# Nanobody substitutions against an FMN-binding protein

The target was a pyridoxamine 5'-phosphate oxidase-related, FMN-binding protein from Euryarchaeota.

Target sequence: MVKMPTEVRETLEKQWPIPFATASTEGKPNVVFMGILKVKDDETLVFADNFFNKTAANLAENPWASVVCWSKDPRSSYQIKGRVAFAEEGPIFEEMAESVRARKPDLQMRRAVIFKVEEIYEANSGPTAGDRIV

Starting nanobody, numbered sequentially along the chain: EVQLQASGGGFVQPGGSLRLSCAASGATSKIISMGWFRQAPGKEREFVSAIIILGGTTHYYADSVKGRFTISRDNSKNTVYLQMNSLRAEDTATYYCAWSDLSSSTRIKTYWGQGTQVTVSS

Predicted complex (target, then binder):
Amino acid sequence: MVKMPTEVRETLEKQWPIPFATASTEGKPNVVFMGILKVKDDETLVFADNFFNKTAANLAENPWASVVCWSKDPRSSYQIKGRVAFAEEGPIFEEMAESVRARKPDLQMRRAVIFKVEEIYEANSGPTAGDRIV
Amino acid sequence: EVQLQASGGGFVQPGGSLRLSCAASGATSKIISMGWFRQAPGKEREFVSAIIILGGTTHYYADSVKGRFTISRDNSKNTVYLQMNSLRAEDTATYYCAWSDLSSSTRIKTYWGQGTQVTVSS
């Protein structure tokens, strides 16, 4: 895992909804919007799996995922890649389940989705587009 | 394989205090959380408190125990503690510790200790 720079974390925290990309081992992509994100720290994101279907199938065979975030002011855009682990019980699951209930009381979370930050790229247009930041 | 040993339960009068300990052995992976659950007879197991150490450290408490219970850890001894103050009859339960690790690339695994009984008798 790598640490997100402050500007990346701040840009990600402004993002709603969050595009969340996965792919099968054969490379067929899937993208969904995620409504609930918790930034645990500079290395870890937690999402709620409430309605995964094709995304869950992809992650069962290929743990890689990608998210993007964007801000107009300051102008910033980042692509964040990492691998996913699931928690179906225990302390991390319960903490995230409470966050889900606080936002959507009628929704039962299936799993906590632990996204381990591994690679970050500049995604703004311009001369640094696509450059690896970490 | 992680093995958990919970201890420190007992009988106490309302308003009293107890300190639970949960020591882990056999761990060869990154531990990312450690916490406590409880189960009273005829009820579902419920969350009590946890330390989450994924990147940073966060201490978390169920609403029913906030201000009365304090979770802490000693990394040198692979031990988590639950200090329980101002105990009430409704805190009577079997207390289970739970640790989770990140050793699986696709799944976080949670290990459960044997319970330790806490009885608050009026």

Nothing was measured at the bench: all structures and effects on binding were computed predictions.

1. The binder substitutions p.Leu54Asp and p.Leu102Glu ranked worse than the starting design, which remained the incumbent. Leu54 in CDR2 had rested against target Thr44 and Ile114, and Leu102 in CDR3 against target Lys116. The variant could not be placed reliably on the target. Carboxylates probably made poor replacements for this nonpolar packing, even with a lysine nearby.

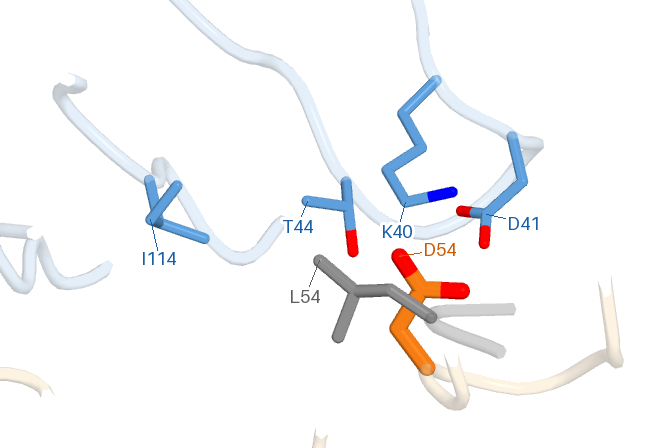
The site of p.Leu54Asp with target Lys40, Asp41, Thr44 and Ile114; the old side chain is gray, the new one orange and target residues blue. Only one of the repeated predictions is pictured each time, with dashes for its possible hydrogen bonds; the description keeps to bonds found in a majority of the models.

2. Combining p.Ile108Ala with p.Thr110Gly also ranked worse. Binder Ile108 had covered target Ala85, Phe86, Ala87 and Ile114 while pairing backbone to backbone with Phe86, and Thr110 had leaned on target Glu89. No dependable pose emerged, perhaps because trimming both side chains removed the packing that held CDR3 along the target strand.

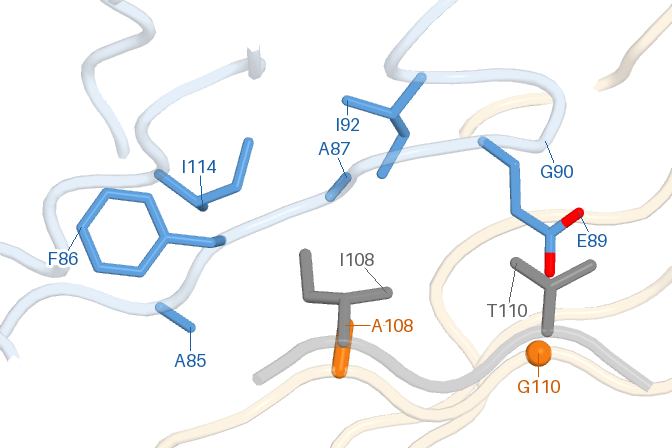
The substitutions p.Ile108Ala and p.Thr110Gly, overlaid on the earlier pose near target Phe86, Glu89 and Ile114.

3. With p.Ile53Lys and p.Ser100Asp, the variant ranked far better and became the incumbent. Binder Ser100 had only grazed target Pro91, whereas Asp100 sat against target Gly90 and Ile92 and hydrogen-bonded to the Ile92 backbone. A carboxylate suits the start of a helix, where backbone amides lack partners. Position 53 went from no stable contact to a light touch on target Asp41. Elsewhere, the gains included a hydrogen bond from binder Tyr60 to target Glu95. Asp100 looked the likelier contributor, although it was not tested alone.

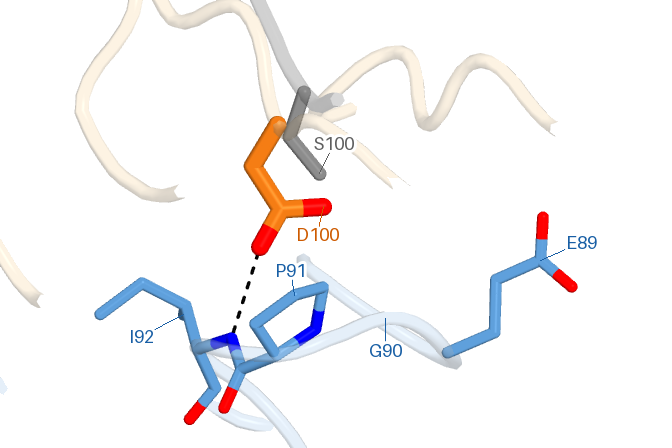
The site of p.Ser100Asp with target Glu89, Gly90, Pro91 and Ile92.

4. The pair p.Ser33Phe and p.Thr106Tyr ranked far worse than the new incumbent. Binder Ser33 had lain against target Pro91, while Thr106 had touched target Pro63 and shared a backbone hydrogen bond with target Phe86. The variant's placement was uncertain; either aromatic ring may have been too large for its site.

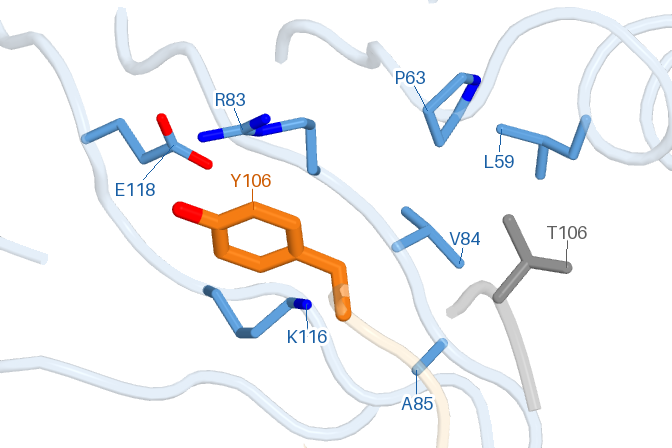
An overlay of p.Thr106Tyr on the earlier pose, with target Pro63, Val84 and Ala85.

5. Next came p.Gly55Val and p.Thr106Ser, which ranked far worse. The backbone hydrogen bond from binder Gly55 to target Asp41 dwindled to a marginal contact. Ser106 kept the backbone pairing with target Phe86 but lost the packing against target Pro63, and binder Leu102 left target Ile114. Valine may have disfavored a turn that glycine allowed, or the missing threonine methyl may have mattered.

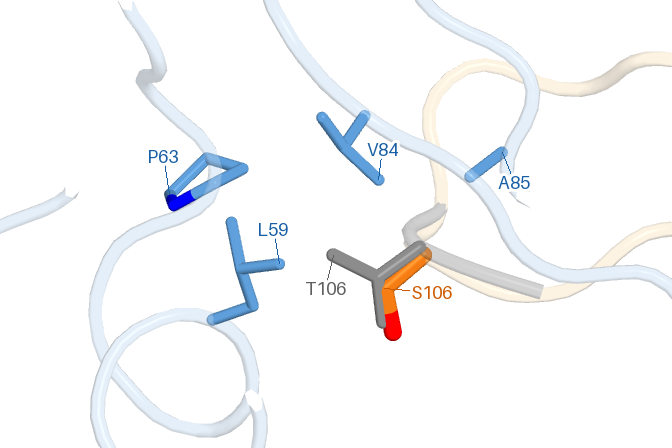
The site of p.Thr106Ser with target Leu59, Pro63, Val84 and Ala85.

6. In CDR1, p.Lys30Leu with p.Ser33Tyr ranked far worse. Binder Lys30 had contacted target Met1 and formed a salt bridge with target Glu43, which leucine could not supply. Tyrosine again put a ring where serine had met target Pro91. With no trustworthy pose, lost charge and crowding both remained plausible causes.

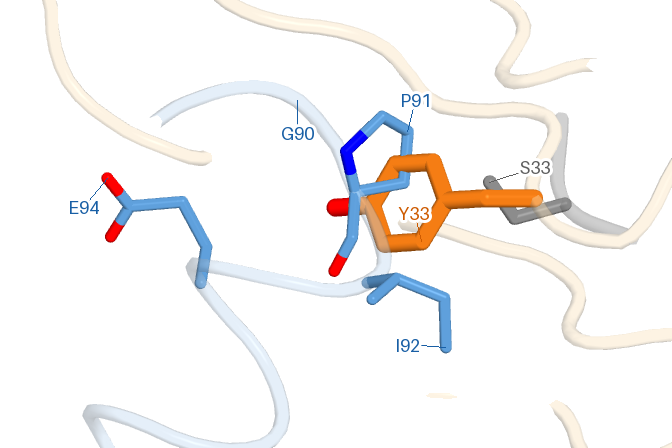
An overlay of p.Ser33Tyr on the earlier pose, with target Pro91, Ile92 and Glu94.

7. The variant carrying p.Gly56Glu and p.Asp100Glu ranked worse. Position 56 still only brushed target Lys40 and Asp41. Glu100 preserved the aspartate's contacts and added target Pro91, so the local contacts did not explain the decline. Farther away, binder Tyr60 lost its hydrogen bond to target Glu95, and binder Asp63 approached the like-charged target Glu98. The longer side chain at 100 may have nudged the whole interface.

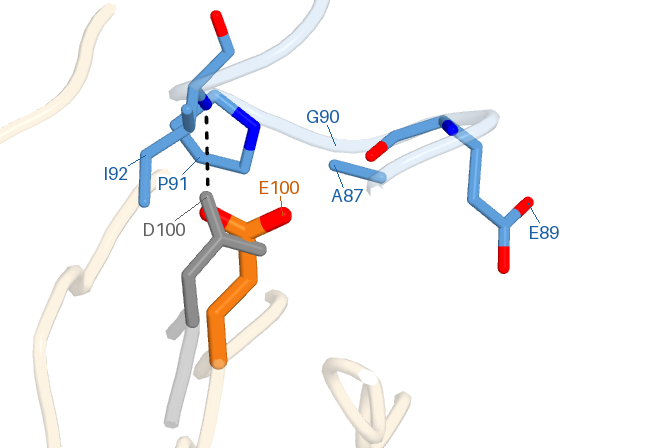
The site of p.Asp100Glu with target Gly90, Pro91 and Ile92.

8. Together, p.Ser33Phe and p.Gly35Ser ranked far worse. Both original residues had faced target Pro91, the serine closely and the glycine only lightly. Enlarging them left no well-defined complex, consistent with the proline needing a shallow hollow on the nanobody.

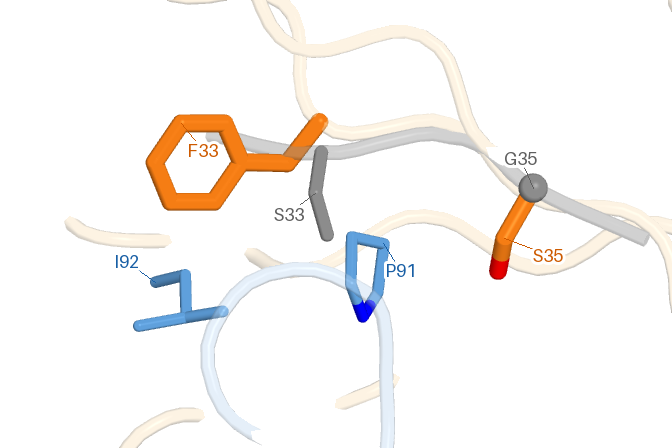
The sites of p.Ser33Phe and p.Gly35Ser with target Pro91 and Ile92.

9. Introducing p.Asp100Leu and p.Arg107His gave a variant that ranked far worse. Leucine's side chain could not accept the hydrogen bond from the target Ile92 backbone. Histidine, shorter and mostly neutral, was unlikely to keep the salt bridge to target Glu88, though it might have eased repulsion from target Arg111. No reliable pose was available to check either idea.

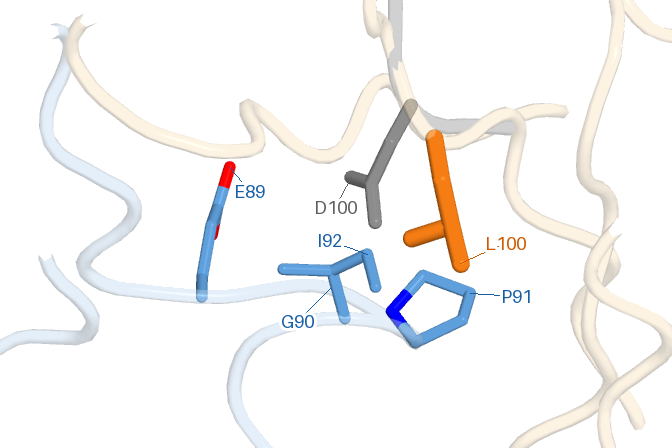
An overlay of p.Asp100Leu on the earlier pose, with target Gly90, Pro91 and Ile92.

10. The substitutions p.Gly35Asp and p.Leu54Gln ranked far worse and gave no settled placement. Binder Leu54 had been lying against target Lys40, Thr44 and Ile92, and glutamine made that spot more polar. Aspartate at 35 may have forced both bulk and charge against target Pro91.

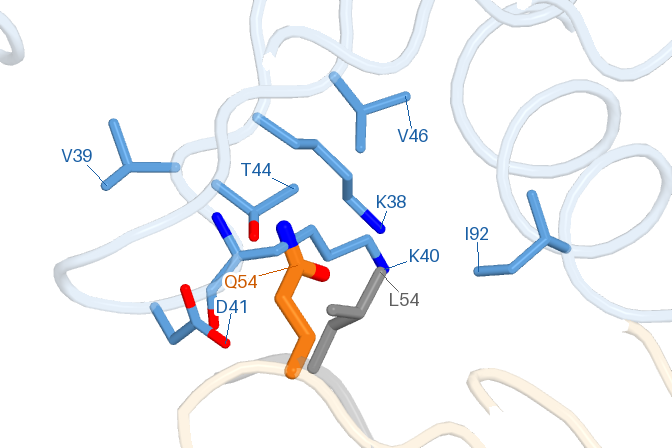
An overlay of p.Leu54Gln on the earlier pose, with target Lys40, Thr44 and Ile92.

11. When p.Ala50Leu was joined by p.Thr110Arg, the design ranked far worse. Binder Ala50 had just reached target Pro91, and Thr110 had rested on target Glu89. Arginine could in principle pair with that glutamate, but no convincing complex was predicted. Added bulk at either site may have outweighed any attraction.

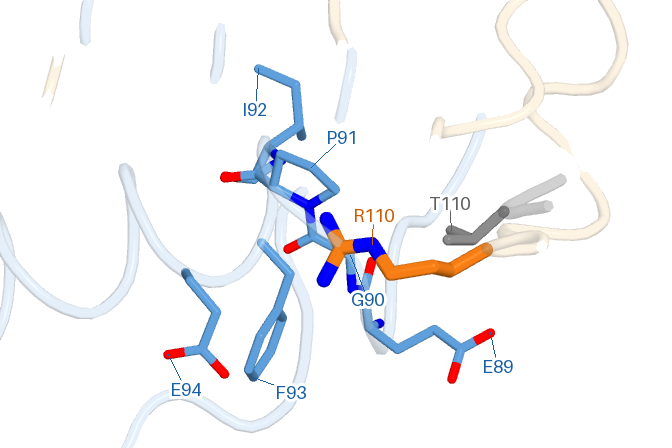
An overlay of p.Thr110Arg on the earlier pose, with target Glu89, Gly90 and Pro91.

12. A variant with p.Asp100Trp and p.Thr110Lys likewise ranked far worse. Tryptophan replaced the small hydrogen-bond acceptor beside target Gly90 and Ile92, while lysine put another long cation where threonine had met target Glu89. The pose was unresolved, and either change could have crowded this loop-to-helix junction.

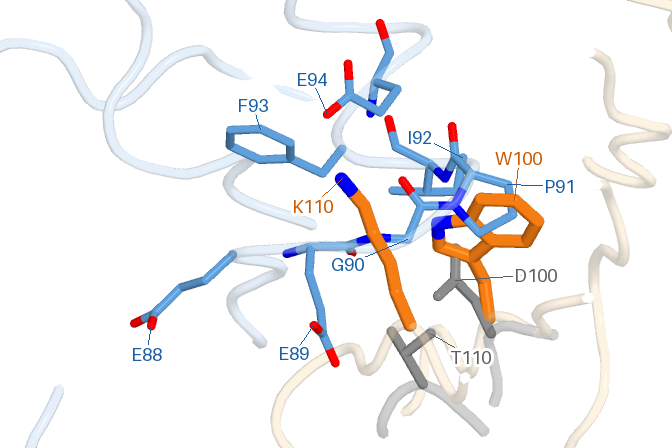
The substitutions p.Asp100Trp and p.Thr110Lys, overlaid on the earlier pose near target Glu89, Gly90 and Ile92.

13. With p.Leu54Asn and p.Thr110Ile, the design ranked about level, and the incumbent stayed. Asn54 gave up the leucine's packing and merely skimmed target Asp41. Ile110, branched like threonine, kept target Glu89 and added Gly90. Binder Arg45 gained a salt bridge to target Glu89, while binder Ile52 moved from target Pro91 and Ile92 toward Lys40. The gains and losses may have cancelled.

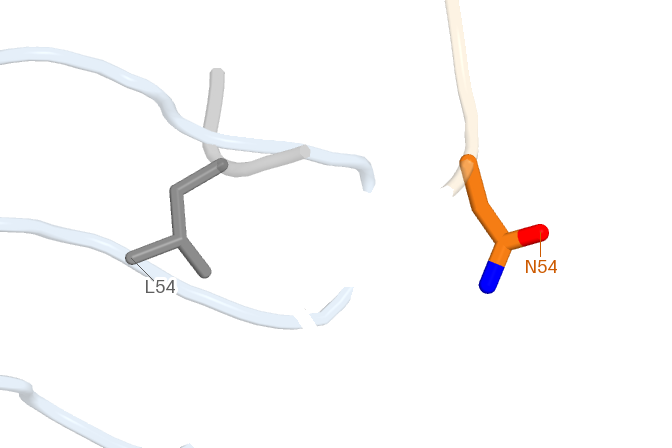
The site of p.Leu54Asn, with the old binder overlaid on the new pose.

14. The CDR2 pair p.Gly56Glu and p.Thr58Ser ranked better, and both were carried forward. Direct contacts explained little: Glu56 grazed target Lys40, and Ser58 just reached target Glu95, where threonine had made no lasting contact. The benefit may have been indirect, since binder Leu54 gained a backbone hydrogen bond to target Lys40 and packing against target Ile114, and binder Ser105 gained a backbone hydrogen bond to target Lys116. In hindsight, Glu100 was the likelier liability in variant 7.

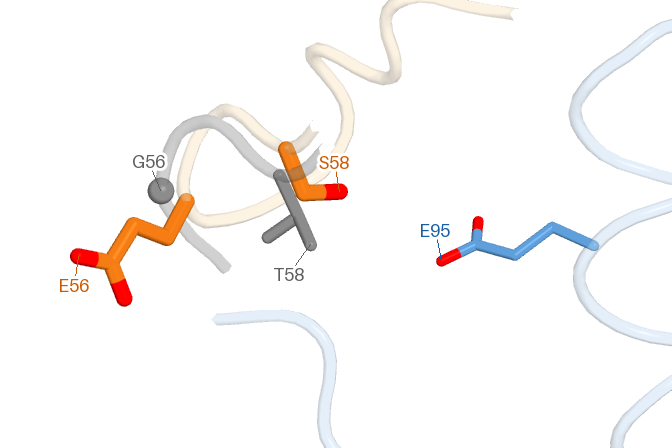
The sites of p.Gly56Glu and p.Thr58Ser with target Glu95.

15. Against that incumbent, p.Glu56Gln with p.Asp100Val ranked far worse. The variant had no clear pose. Because binder Glu56 had scarcely touched target Lys40, suspicion fell on valine, whose side chain could not hydrogen-bond to the target Ile92 backbone.

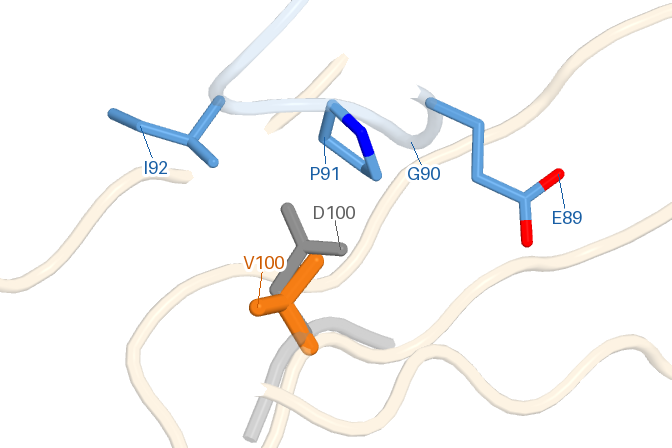
An overlay of p.Asp100Val on the earlier pose, with target Gly90, Pro91 and Ile92.

16. The combination of p.Ser29Phe and p.Ile52Arg ranked better and took over as incumbent. Position 29 made no persistent contact before or after. Binder Ile52 had lain against target Pro91, Ile92 and Glu95; Arg52 instead ran alongside target Lys40, formed a salt bridge with Asp41 and hydrogen-bonded to Thr44. Binder Phe47 also gained contact with target Glu95. Arginine's reach into this polar patch probably drove the gain, though Phe29 could have contributed indirectly.

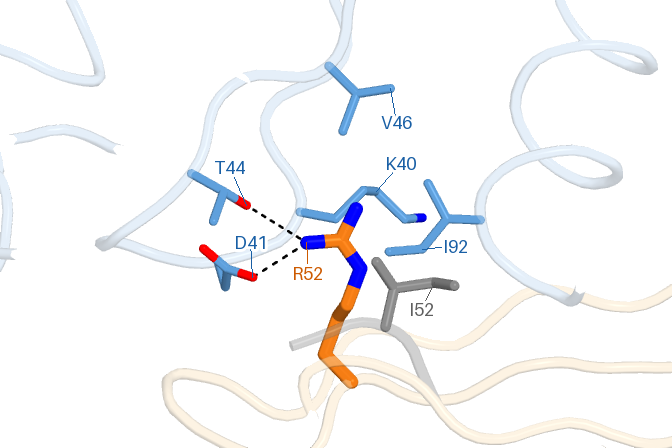
The site of p.Ile52Arg with target Lys40, Asp41 and Thr44, the old binder overlaid on the new pose.

Variant 16 was the best overall and ranked far better than the start, with a confidently predicted interface. It carried p.Ser29Phe, p.Ile52Arg, p.Ile53Lys, p.Gly56Glu, p.Thr58Ser and p.Ser100Asp.

Final nanobody: EVQLQASGGGFVQPGGSLRLSCAASGATFKIISMGWFRQAPGKEREFVSAIRKLGETSHYYADSVKGRFTISRDNSKNTVYLQMNSLRAEDTATYYCAWDDLSSSTRIKTYWGQGTQVTVSS

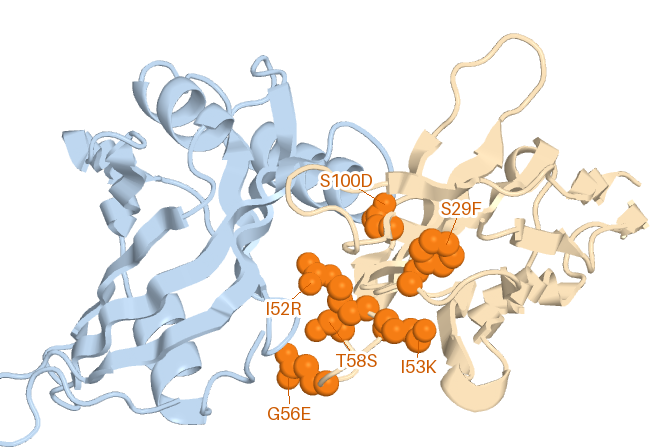
The final complex, with the target pale blue, the binder pale orange and side chains that differ from the start as orange spheres.

The predictions favored a binder that surrounded the start of the target helix at Pro91 and Ile92, with a short carboxylate at binder position 100 and nonpolar support from binder Ile32, Phe37 and Phe47. They also favored a CDR3 paired with the target Phe86 backbone through Thr106 and Ile108, with Arg107 bridging to target Glu88 and a compact, branched threonine or isoleucine at 110. Cations at binder positions 30 and 52 complemented target Glu43 and Asp41, respectively.

Every variant that replaced Asp100, enlarged binder positions 33, 35, 50 or 55, or put a long cation at 110 ranked worse or far worse. Since substitutions always came in pairs, each of these is an inferred liability, but they are the changes the predictions suggest avoiding.